# Mutations in a minibinder for a Streptomyces LuxR-type regulator

The starting design is a 63-residue minibinder whose two helices lie against a helical surface of the target, a LuxR C-terminal-related transcriptional regulator from *Streptomyces*.

Target sequence: MTNKPPGISAARLKAIRARAERCPGAPEGRALRDLLDENARLLNDLVELTAALPPNPLTVAERASLIGAARGETRAQTGERRGVSYDTVRTQLAMVRRRLRATSTAQAVAIACINGWITRRDITPEDPR

Starting design: MSKDLIKKVKKATARSKKDAKELKKASKKSGSPLSKLLAEEYEEVVEIFDKAVKKAIKKLDNR

Helix 2 of the binder makes most of the contacts. Its Glu41 and Glu44 form salt bridges with target arginines, its Tyr42, Val45, Ile48 and Phe49 meet a leucine-rich stretch, and its far end reaches target Leu49 and Thr50. Helix 1 adds contacts through Leu5, Val9 and Leu23. All structures and changes in binding described here are computed; none is measured.

## 1. Tyr42→Phe + Ile48→Val + Val53→Lys + Ile57→Val

Binder Tyr42 rests on target Ala31, Leu32 and Leu35, and Ile48 on target Leu13, while binder Val53 and Ile57 only graze the surface. The variant ranks worse than the starting design.

Phe42 keeps the tyrosine's partners, but Val48 moves to target Ile8, and binder Val45 also loses target Leu13. Thinner coverage of that leucine may contribute, although the four mutations cannot be separated.

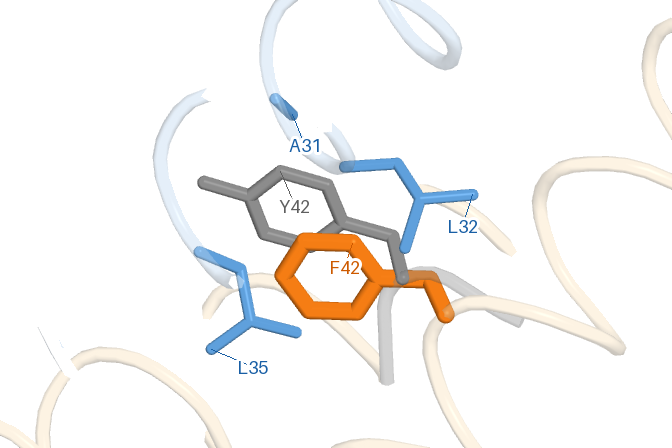
Tyr42→Phe beside target Ala31, Leu32 and Leu35, with the old side chain in gray, the new one in orange and target residues in blue. Only one of the repeated predictions is pictured each time, with dashes for its possible hydrogen bonds; the text follows the consensus of the predictions, so the two can differ.

## 2. Glu41→Tyr + Glu44→Ala + Phe49→Val + Ala52→Lys

Binder Glu41 pairs with target Arg12 and Arg19, and Glu44 with Arg12. Binder Phe49 contacts target Asn39 and Leu43, and Ala52 shares Leu43. The calculation strongly disfavors the combination.

No reliable binding pose emerges. Removing both carboxylates that face the arginines while shrinking a large interface side chain plausibly costs both charge pairing and packing.

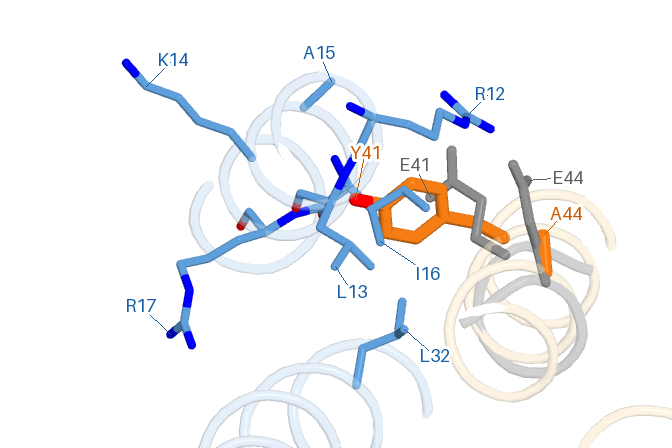
Glu41→Tyr + Glu44→Ala, overlaid on the earlier design's pose, near target Arg12, Ile16 and Leu32.

## 3. Leu5→Met + Val9→Trp + Ala12→Val

On binder helix 1, Leu5 touches target Asp45 and Leu46, Val9 touches target Leu42, and Ala12 skims that same leucine. Predicted affinity is lower with these larger residues.

Trp9 spans target Leu42, Leu46 and Leu49, Met5 shifts to Leu49, and Val12 reaches Leu42. On helix 2, however, binder Glu44 loses packing against target Arg12, and Val45 against target Leu13. The added bulk may shift how the binder sits.

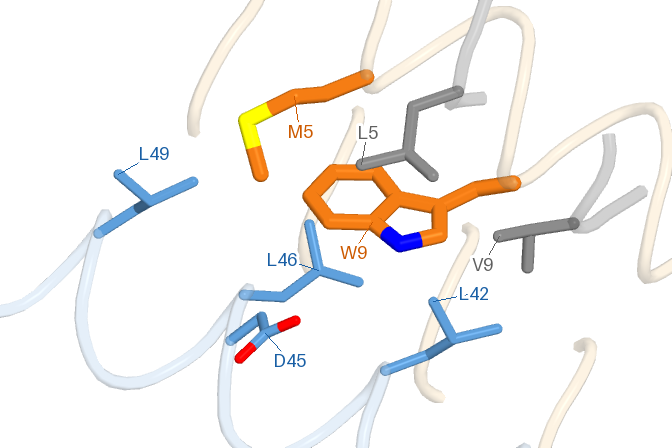
Val9→Trp + Leu5→Met with target Leu42, Asp45, Leu46 and Leu49.

## 4. Glu41→Asp

Binder Glu41 bridges target Arg12 and Arg19 and lies against Ile16 and Arg19. Shortened by one methylene, it gives a stronger modelled interaction, and this variant becomes the current lead.

Asp41 keeps both salt bridges and the Ile16 contact. Binder Glu44 now also reaches target Ile16, and Leu5 reaches target Leu49, while Leu38 leaves target Arg19. The shorter side chain probably supplies the same charge with less flexibility to give up on binding.

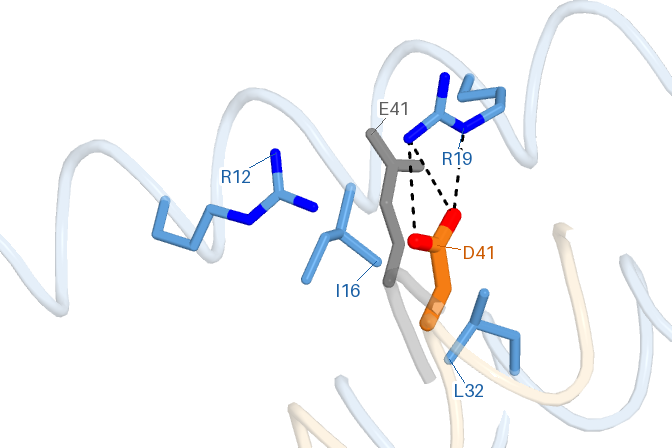
Glu41→Asp among target Arg12, Ile16, Arg19 and Leu32.

## 5. Val45→Leu

Binder Val45 sits among target Leu13, Ile16, Leu32, Leu35 and Leu36. With leucine there, the design ranks far worse than the current lead.

Although larger, Leu45 loses target Leu13 and Leu32, and contacts change as far away as binder helix 1. The pocket appears too tight for the extra carbon.

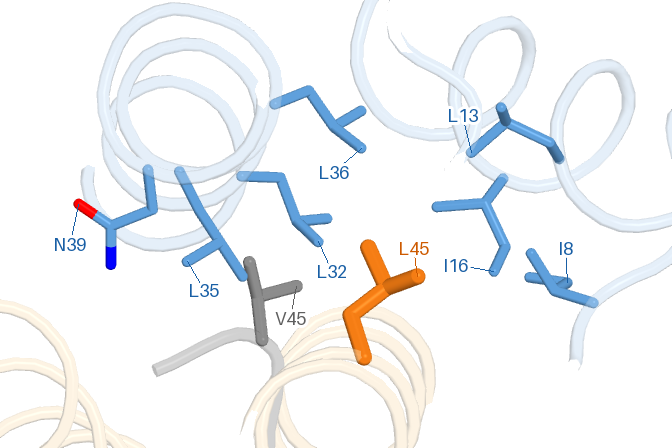
Val45→Leu with target Leu13, Ile16, Leu32, Leu35 and Leu36.

## 6. Val45→Pro

Proline replaces the same valine, which faces the target's cluster of leucines and Ile16 from the middle of helix 2. The mutation is predicted to destabilize the complex severely.

The model cannot place the binder with confidence. Proline lacks the amide hydrogen needed for helical hydrogen bonding, so it likely distorts the main binding helix.

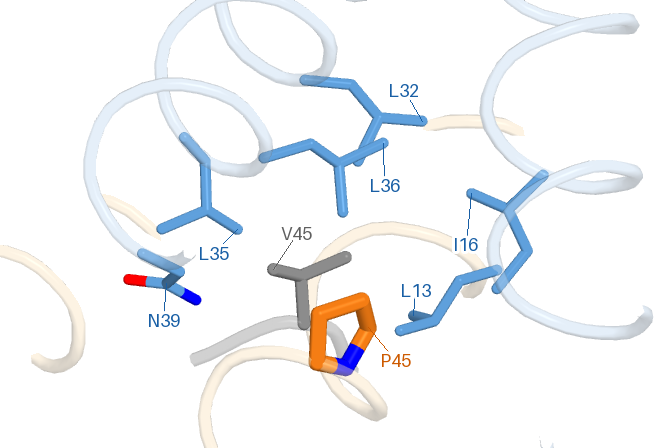
Val45→Pro with target Leu13, Ile16, Leu32, Leu35 and Leu36.

## 7. Ser16→Ile + Asp41→Gly + Ala56→Met

Binder Ser16 brushes target Leu35, Asp41 pairs with target Arg12 and Arg19, and Ala56 meets target Leu46. Predicted affinity is much lower.

The pose is too uncertain to read contacts from. Glycine removes the charge and is a poor helix former, making it a likely cause, but either enlarged side chain could also interfere.

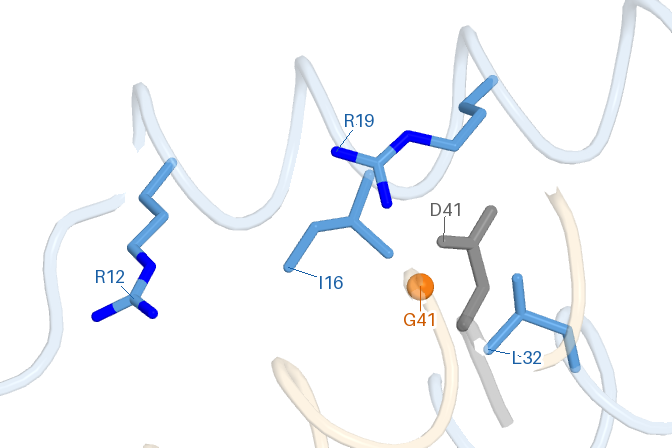
Asp41→Gly near target Arg12, Ile16, Arg19 and Leu32.

## 8. Val9→Ile + Phe49→Leu + Arg63→His

In the current lead, binder Val9 contacts target Leu42 and Leu46, and Phe49 covers target Asn39, Leu42 and Leu43. Binder Arg63 hydrogen-bonds to the target backbone at Thr50, Leu53 and Pro54. The modelled interaction gets much weaker.

His63 finds new hydrogen bonds to the backbone of target Asn115 and Gly116, and Leu49 keeps the phenylalanine's partners. Binder Ile9 and Lys8 both lose target Leu42, however, and Val45 loses target Leu32. Looser packing along the helices may outweigh the new bonds at the tail.

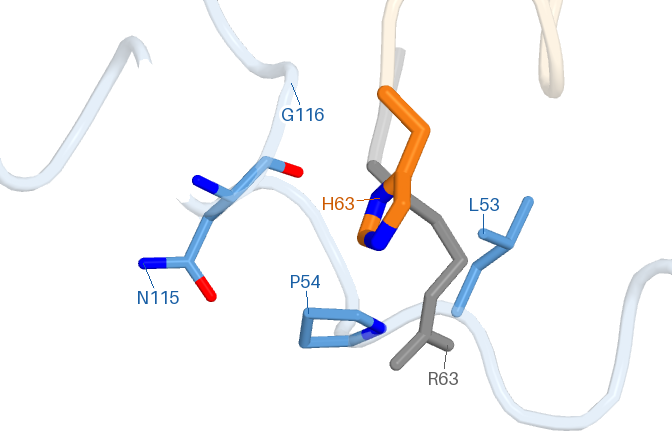
Arg63→His, with the old binder overlaid on the new pose, near target Leu53, Pro54, Asn115 and Gly116.

## 9. Met1→Ser + Lys59→Leu + Leu60→Ile

Binder Met1 and Lys59 have no persistent partner in the current lead, and Leu60 touches target Leu49 and Thr50. The calculation favors this variant, which becomes the current lead.

Ile60 contacts Thr50, while Ser1 and Leu59 stay clear of the target. With no new contact, the interface offers no clear explanation for the gain.

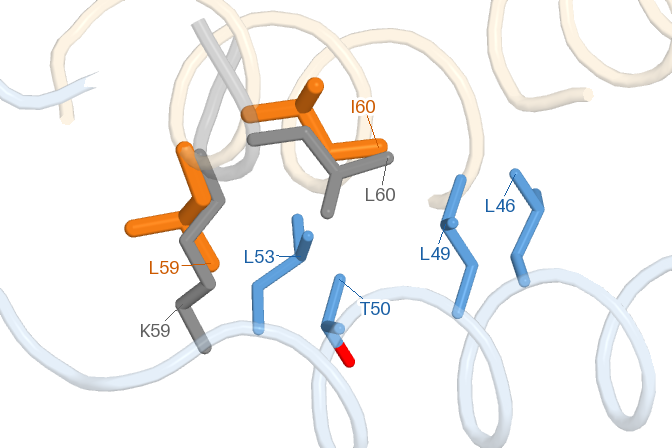
Leu60→Ile + Lys59→Leu near target Leu46, Leu49, Thr50 and Leu53.

## 10. Leu5→Lys + Leu23→Phe + Leu34→Phe + Leu38→Glu

Binder Leu5 lies against target Asp45, Leu46 and Leu49. Binder Leu23 and Leu38 both contact target Glu28, and Leu34 contacts target Cys23. The variant ranks far worse.

Binder Glu38 hydrogen-bonds to the backbone of target Gly29 but sits close to target Glu28, where like charges probably repel. Lys5 retains only target Leu49, Phe23 moves to target Ala31, and Phe34 adds target Ala26. Lost packing at position 5 may compound the repulsion.

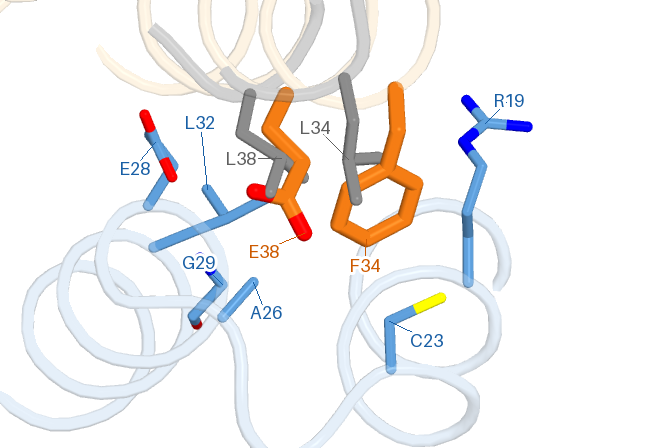
Leu38→Glu + Leu34→Phe near target Cys23, Ala26, Glu28 and Gly29.

## 11. Val45→Ser

A small polar residue replaces binder Val45 in the pocket lined by target Leu13, Ile16, Leu32, Leu35 and Leu36. Predicted affinity is essentially unchanged.

Ser45 makes only glancing contact with those residues, and binder Ile48 gains target Arg12. Taken with the leucine and proline variants, this suggests that fitting the space and preserving the helix matter more here than hydrophobic contact.

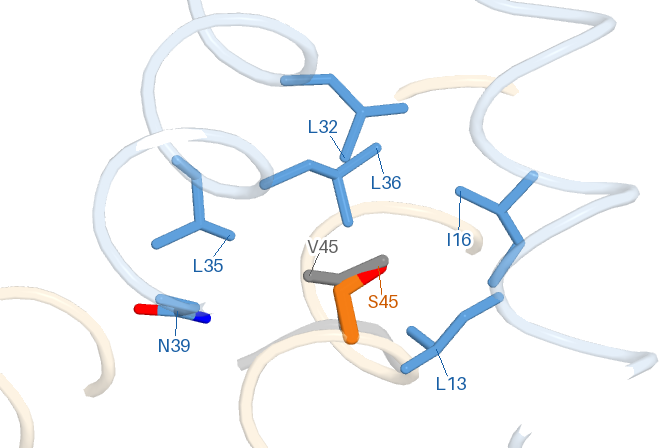
Val45→Ser with target Leu13, Ile16, Leu32, Leu35, Leu36 and Asn39.

## 12. Ser2→Ala + Arg15→Gln + Asp50→Glu

Binder Ser2 touches target Leu49, Arg15 forms a salt bridge with target Glu38, and Asp50 has no lasting partner. The variant ranks about level with the current lead, which stays in place.

Ala2 keeps the contact, while Gln15 and Glu50 make none. The lost salt bridge seems to be worth little, perhaps because water competes for both charges.

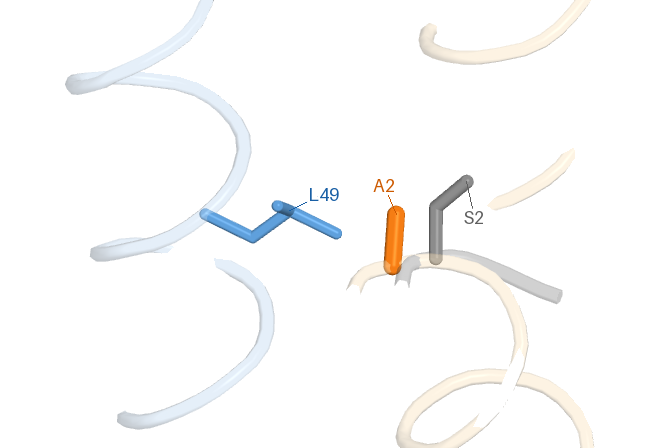
Ser2→Ala beside target Leu49.

## 13. Leu38→Met + Asp41→Asn + Ile60→Glu

Binder Leu38 contacts target Glu28, Asp41 pairs with target Arg12 and Arg19, and Ile60 rests on target Thr50. Together the mutations are heavily disfavored by the calculation.

No dependable pose results. Asparagine is close to aspartate in shape but neutral, so the outcome fits a need for negative charge at position 41. The methionine or the new charge at position 60 could also be responsible.

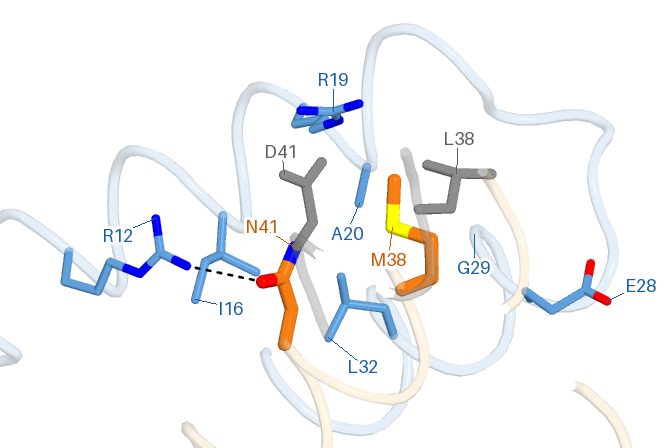
Leu38→Met + Asp41→Asn near target Arg12, Ile16, Arg19 and Glu28.

## 14. Leu23→Trp + Glu47→Asp + Ala52→Trp

Binder Leu23 touches target Glu28, Glu47 has no regular contact, and Ala52 now only skims target Leu43. The modelled interaction is about as strong as before, and the current lead is retained.

Trp23 spreads over target Pro27, Glu28 and Ala31, and Trp52 reaches target Met1, Pro5 and Leu43. Both sites evidently have room, but the added contacts, largely with the target's loops and terminus, bring no net gain.

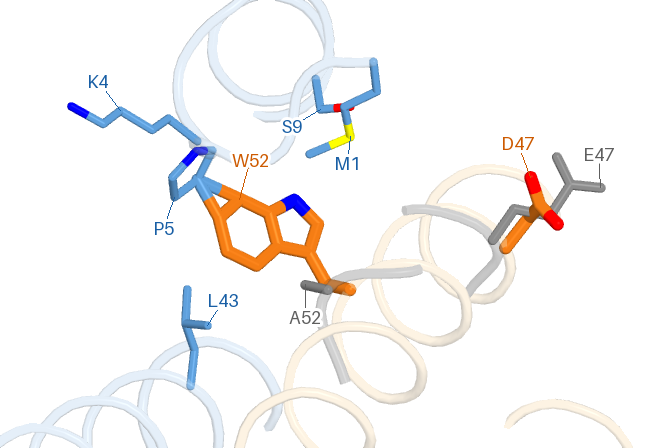
Ala52→Trp + Glu47→Asp near target Met1, Pro5 and Leu43.

## 15. Lys8→Leu + Ala12→Leu + Val45→Tyr

Binder Lys8 lies on target Leu42, Ala12 grazes target Glu38 and Leu42, and Val45 occupies the pocket beside target Ile16. Predicted affinity falls far below that of the current lead.

Leu12 settles against those two target residues, while Leu8 largely lets go. Tyr45 reaches target Pro5 and Asn39 but loses Ile16 and Leu32, and the neighbouring binder residues Glu44 and Ile48 also lose packing. This resembles the apparent crowding by leucine at position 45, although tyrosine is not tested alone.

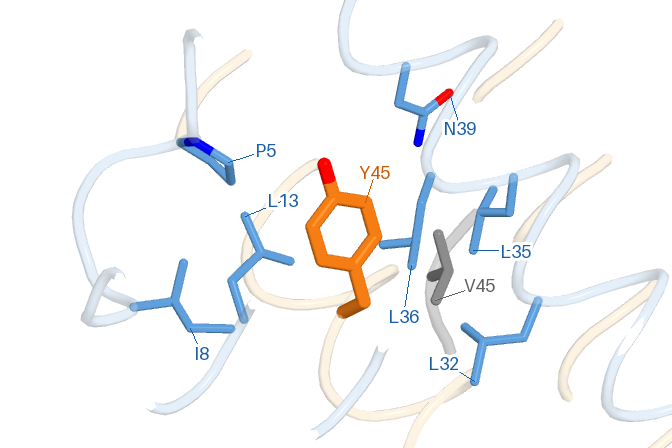
Val45→Tyr with target Pro5, Leu13, Leu32, Leu35, Leu36 and Asn39.

## 16. Lys8→Arg + Ser35→Asn + Phe49→Tyr + Arg63→Leu

Binder Lys8 contacts target Leu42, and Ser35 hydrogen-bonds to target Glu28. Binder Phe49 covers target Asn39, Leu42 and Leu43, and Arg63 touches target Leu53. The set is predicted to destabilize the complex greatly.

The binder's placement becomes uncertain. The tyrosine hydroxyl may be hard to bury among leucines, or asparagine may disrupt the bond to Glu28, but no single mutation can be blamed.

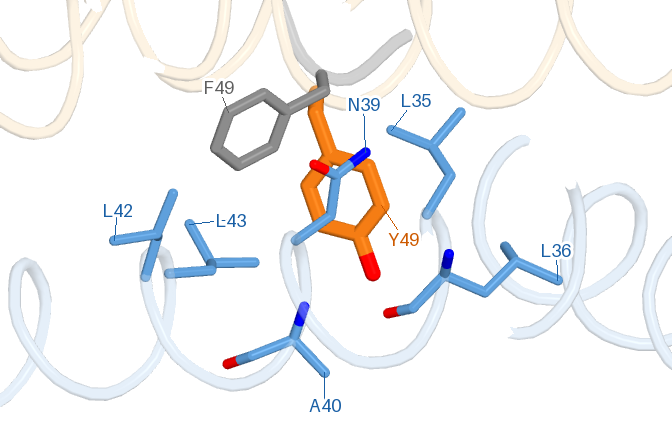
Phe49→Tyr, overlaid on the earlier design's pose, near target Asn39, Leu42 and Leu43.

## 17. Arg15→His

This mutation changes only binder Arg15, the salt-bridge partner of target Glu38. The calculation shows no clear preference, so the current lead stands.

His15 makes no sustained contact with the target. In isolation, the change supports the inference from variant 12 that this salt bridge is dispensable.

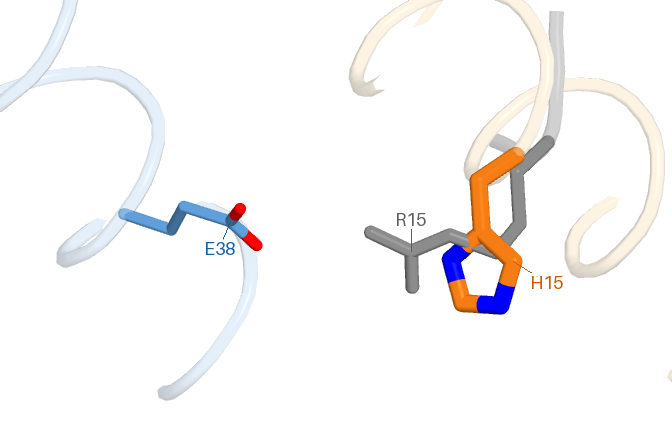
Arg15→His near target Glu38.

## 18. Arg15→Ser + Ser16→Gln + Leu37→Ile + Ala52→Gln

Binder Arg15 pairs with target Glu38, and Leu37 lies against target Arg19. Binder Ser16 and Ala52 are at the edge of contact with target Leu35 and Leu43, respectively. The variant ranks better and becomes the current lead.

Gln16 rests on target Leu35 and hydrogen-bonds to target Asn39, Gln52 meets Leu43, and Ile37 keeps Arg19. Ser15 has no partner, and binder Asp41 loses its bridge to target Arg12, which still pairs with binder Glu44. The glutamines plausibly help by closing gaps, though neither is tested alone.

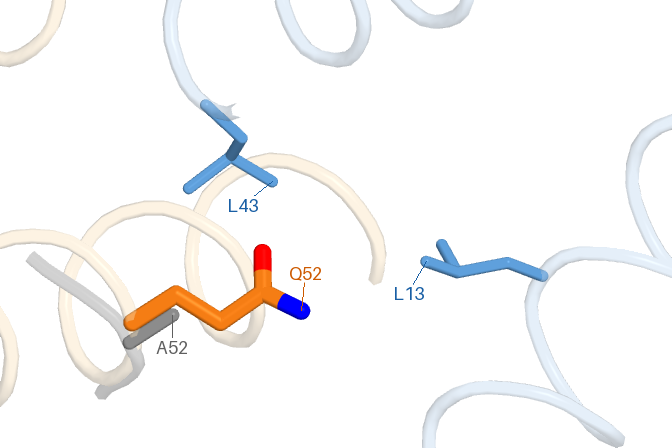
Ala52→Gln near target Leu13 and Leu43.

## The final design

The best design combines the mutations of variants 4, 9 and 18. It ranks far better than the starting design, and its interface is predicted with confidence.

Final sequence: SSKDLIKKVKKATASQKKDAKELKKASKKSGSPLSKILAEDYEEVVEIFDKQVKKAIKLIDNR

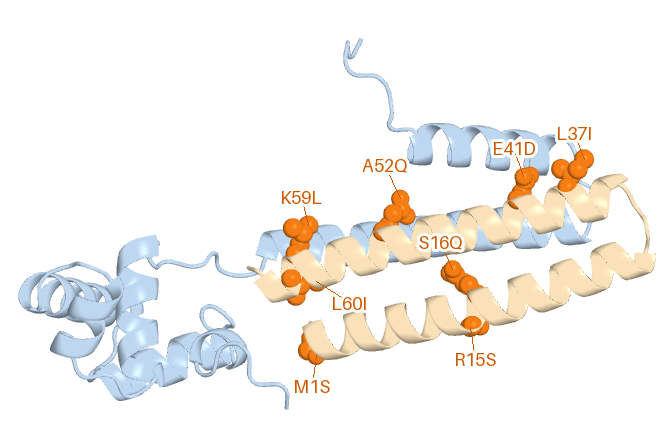
The final complex, with the target in pale blue, the binder in pale orange and side chains that differ from the start as orange spheres.

## What the predictions favor for this target

Helix 2 carries the interface. The predictions favor acidic binder residues facing target Arg12 and Arg19, with aspartate preferred to glutamate at position 41. Every variant that removes that charge ranks far worse, though always alongside other mutations. Binder position 45 calls for a small side chain, valine or serine, in the target's leucine-lined pocket.

The best design keeps nonpolar packing from binder Leu5, Val9, Tyr42, Ile48 and Phe49 along the target's leucines, and the hydrogen bond from binder Ser35 to target Glu28. Every combination that replaces Phe49 is strongly disfavored. Glutamines at binder positions 16 and 52 are favored as part of a set, while position 15 needs no charge.

The predictions argue against bulk or proline at binder position 45 and, less directly, against a negative charge beside target Glu28. Large aromatic residues at the edges add contacts, but none of the variants carrying them raises predicted affinity.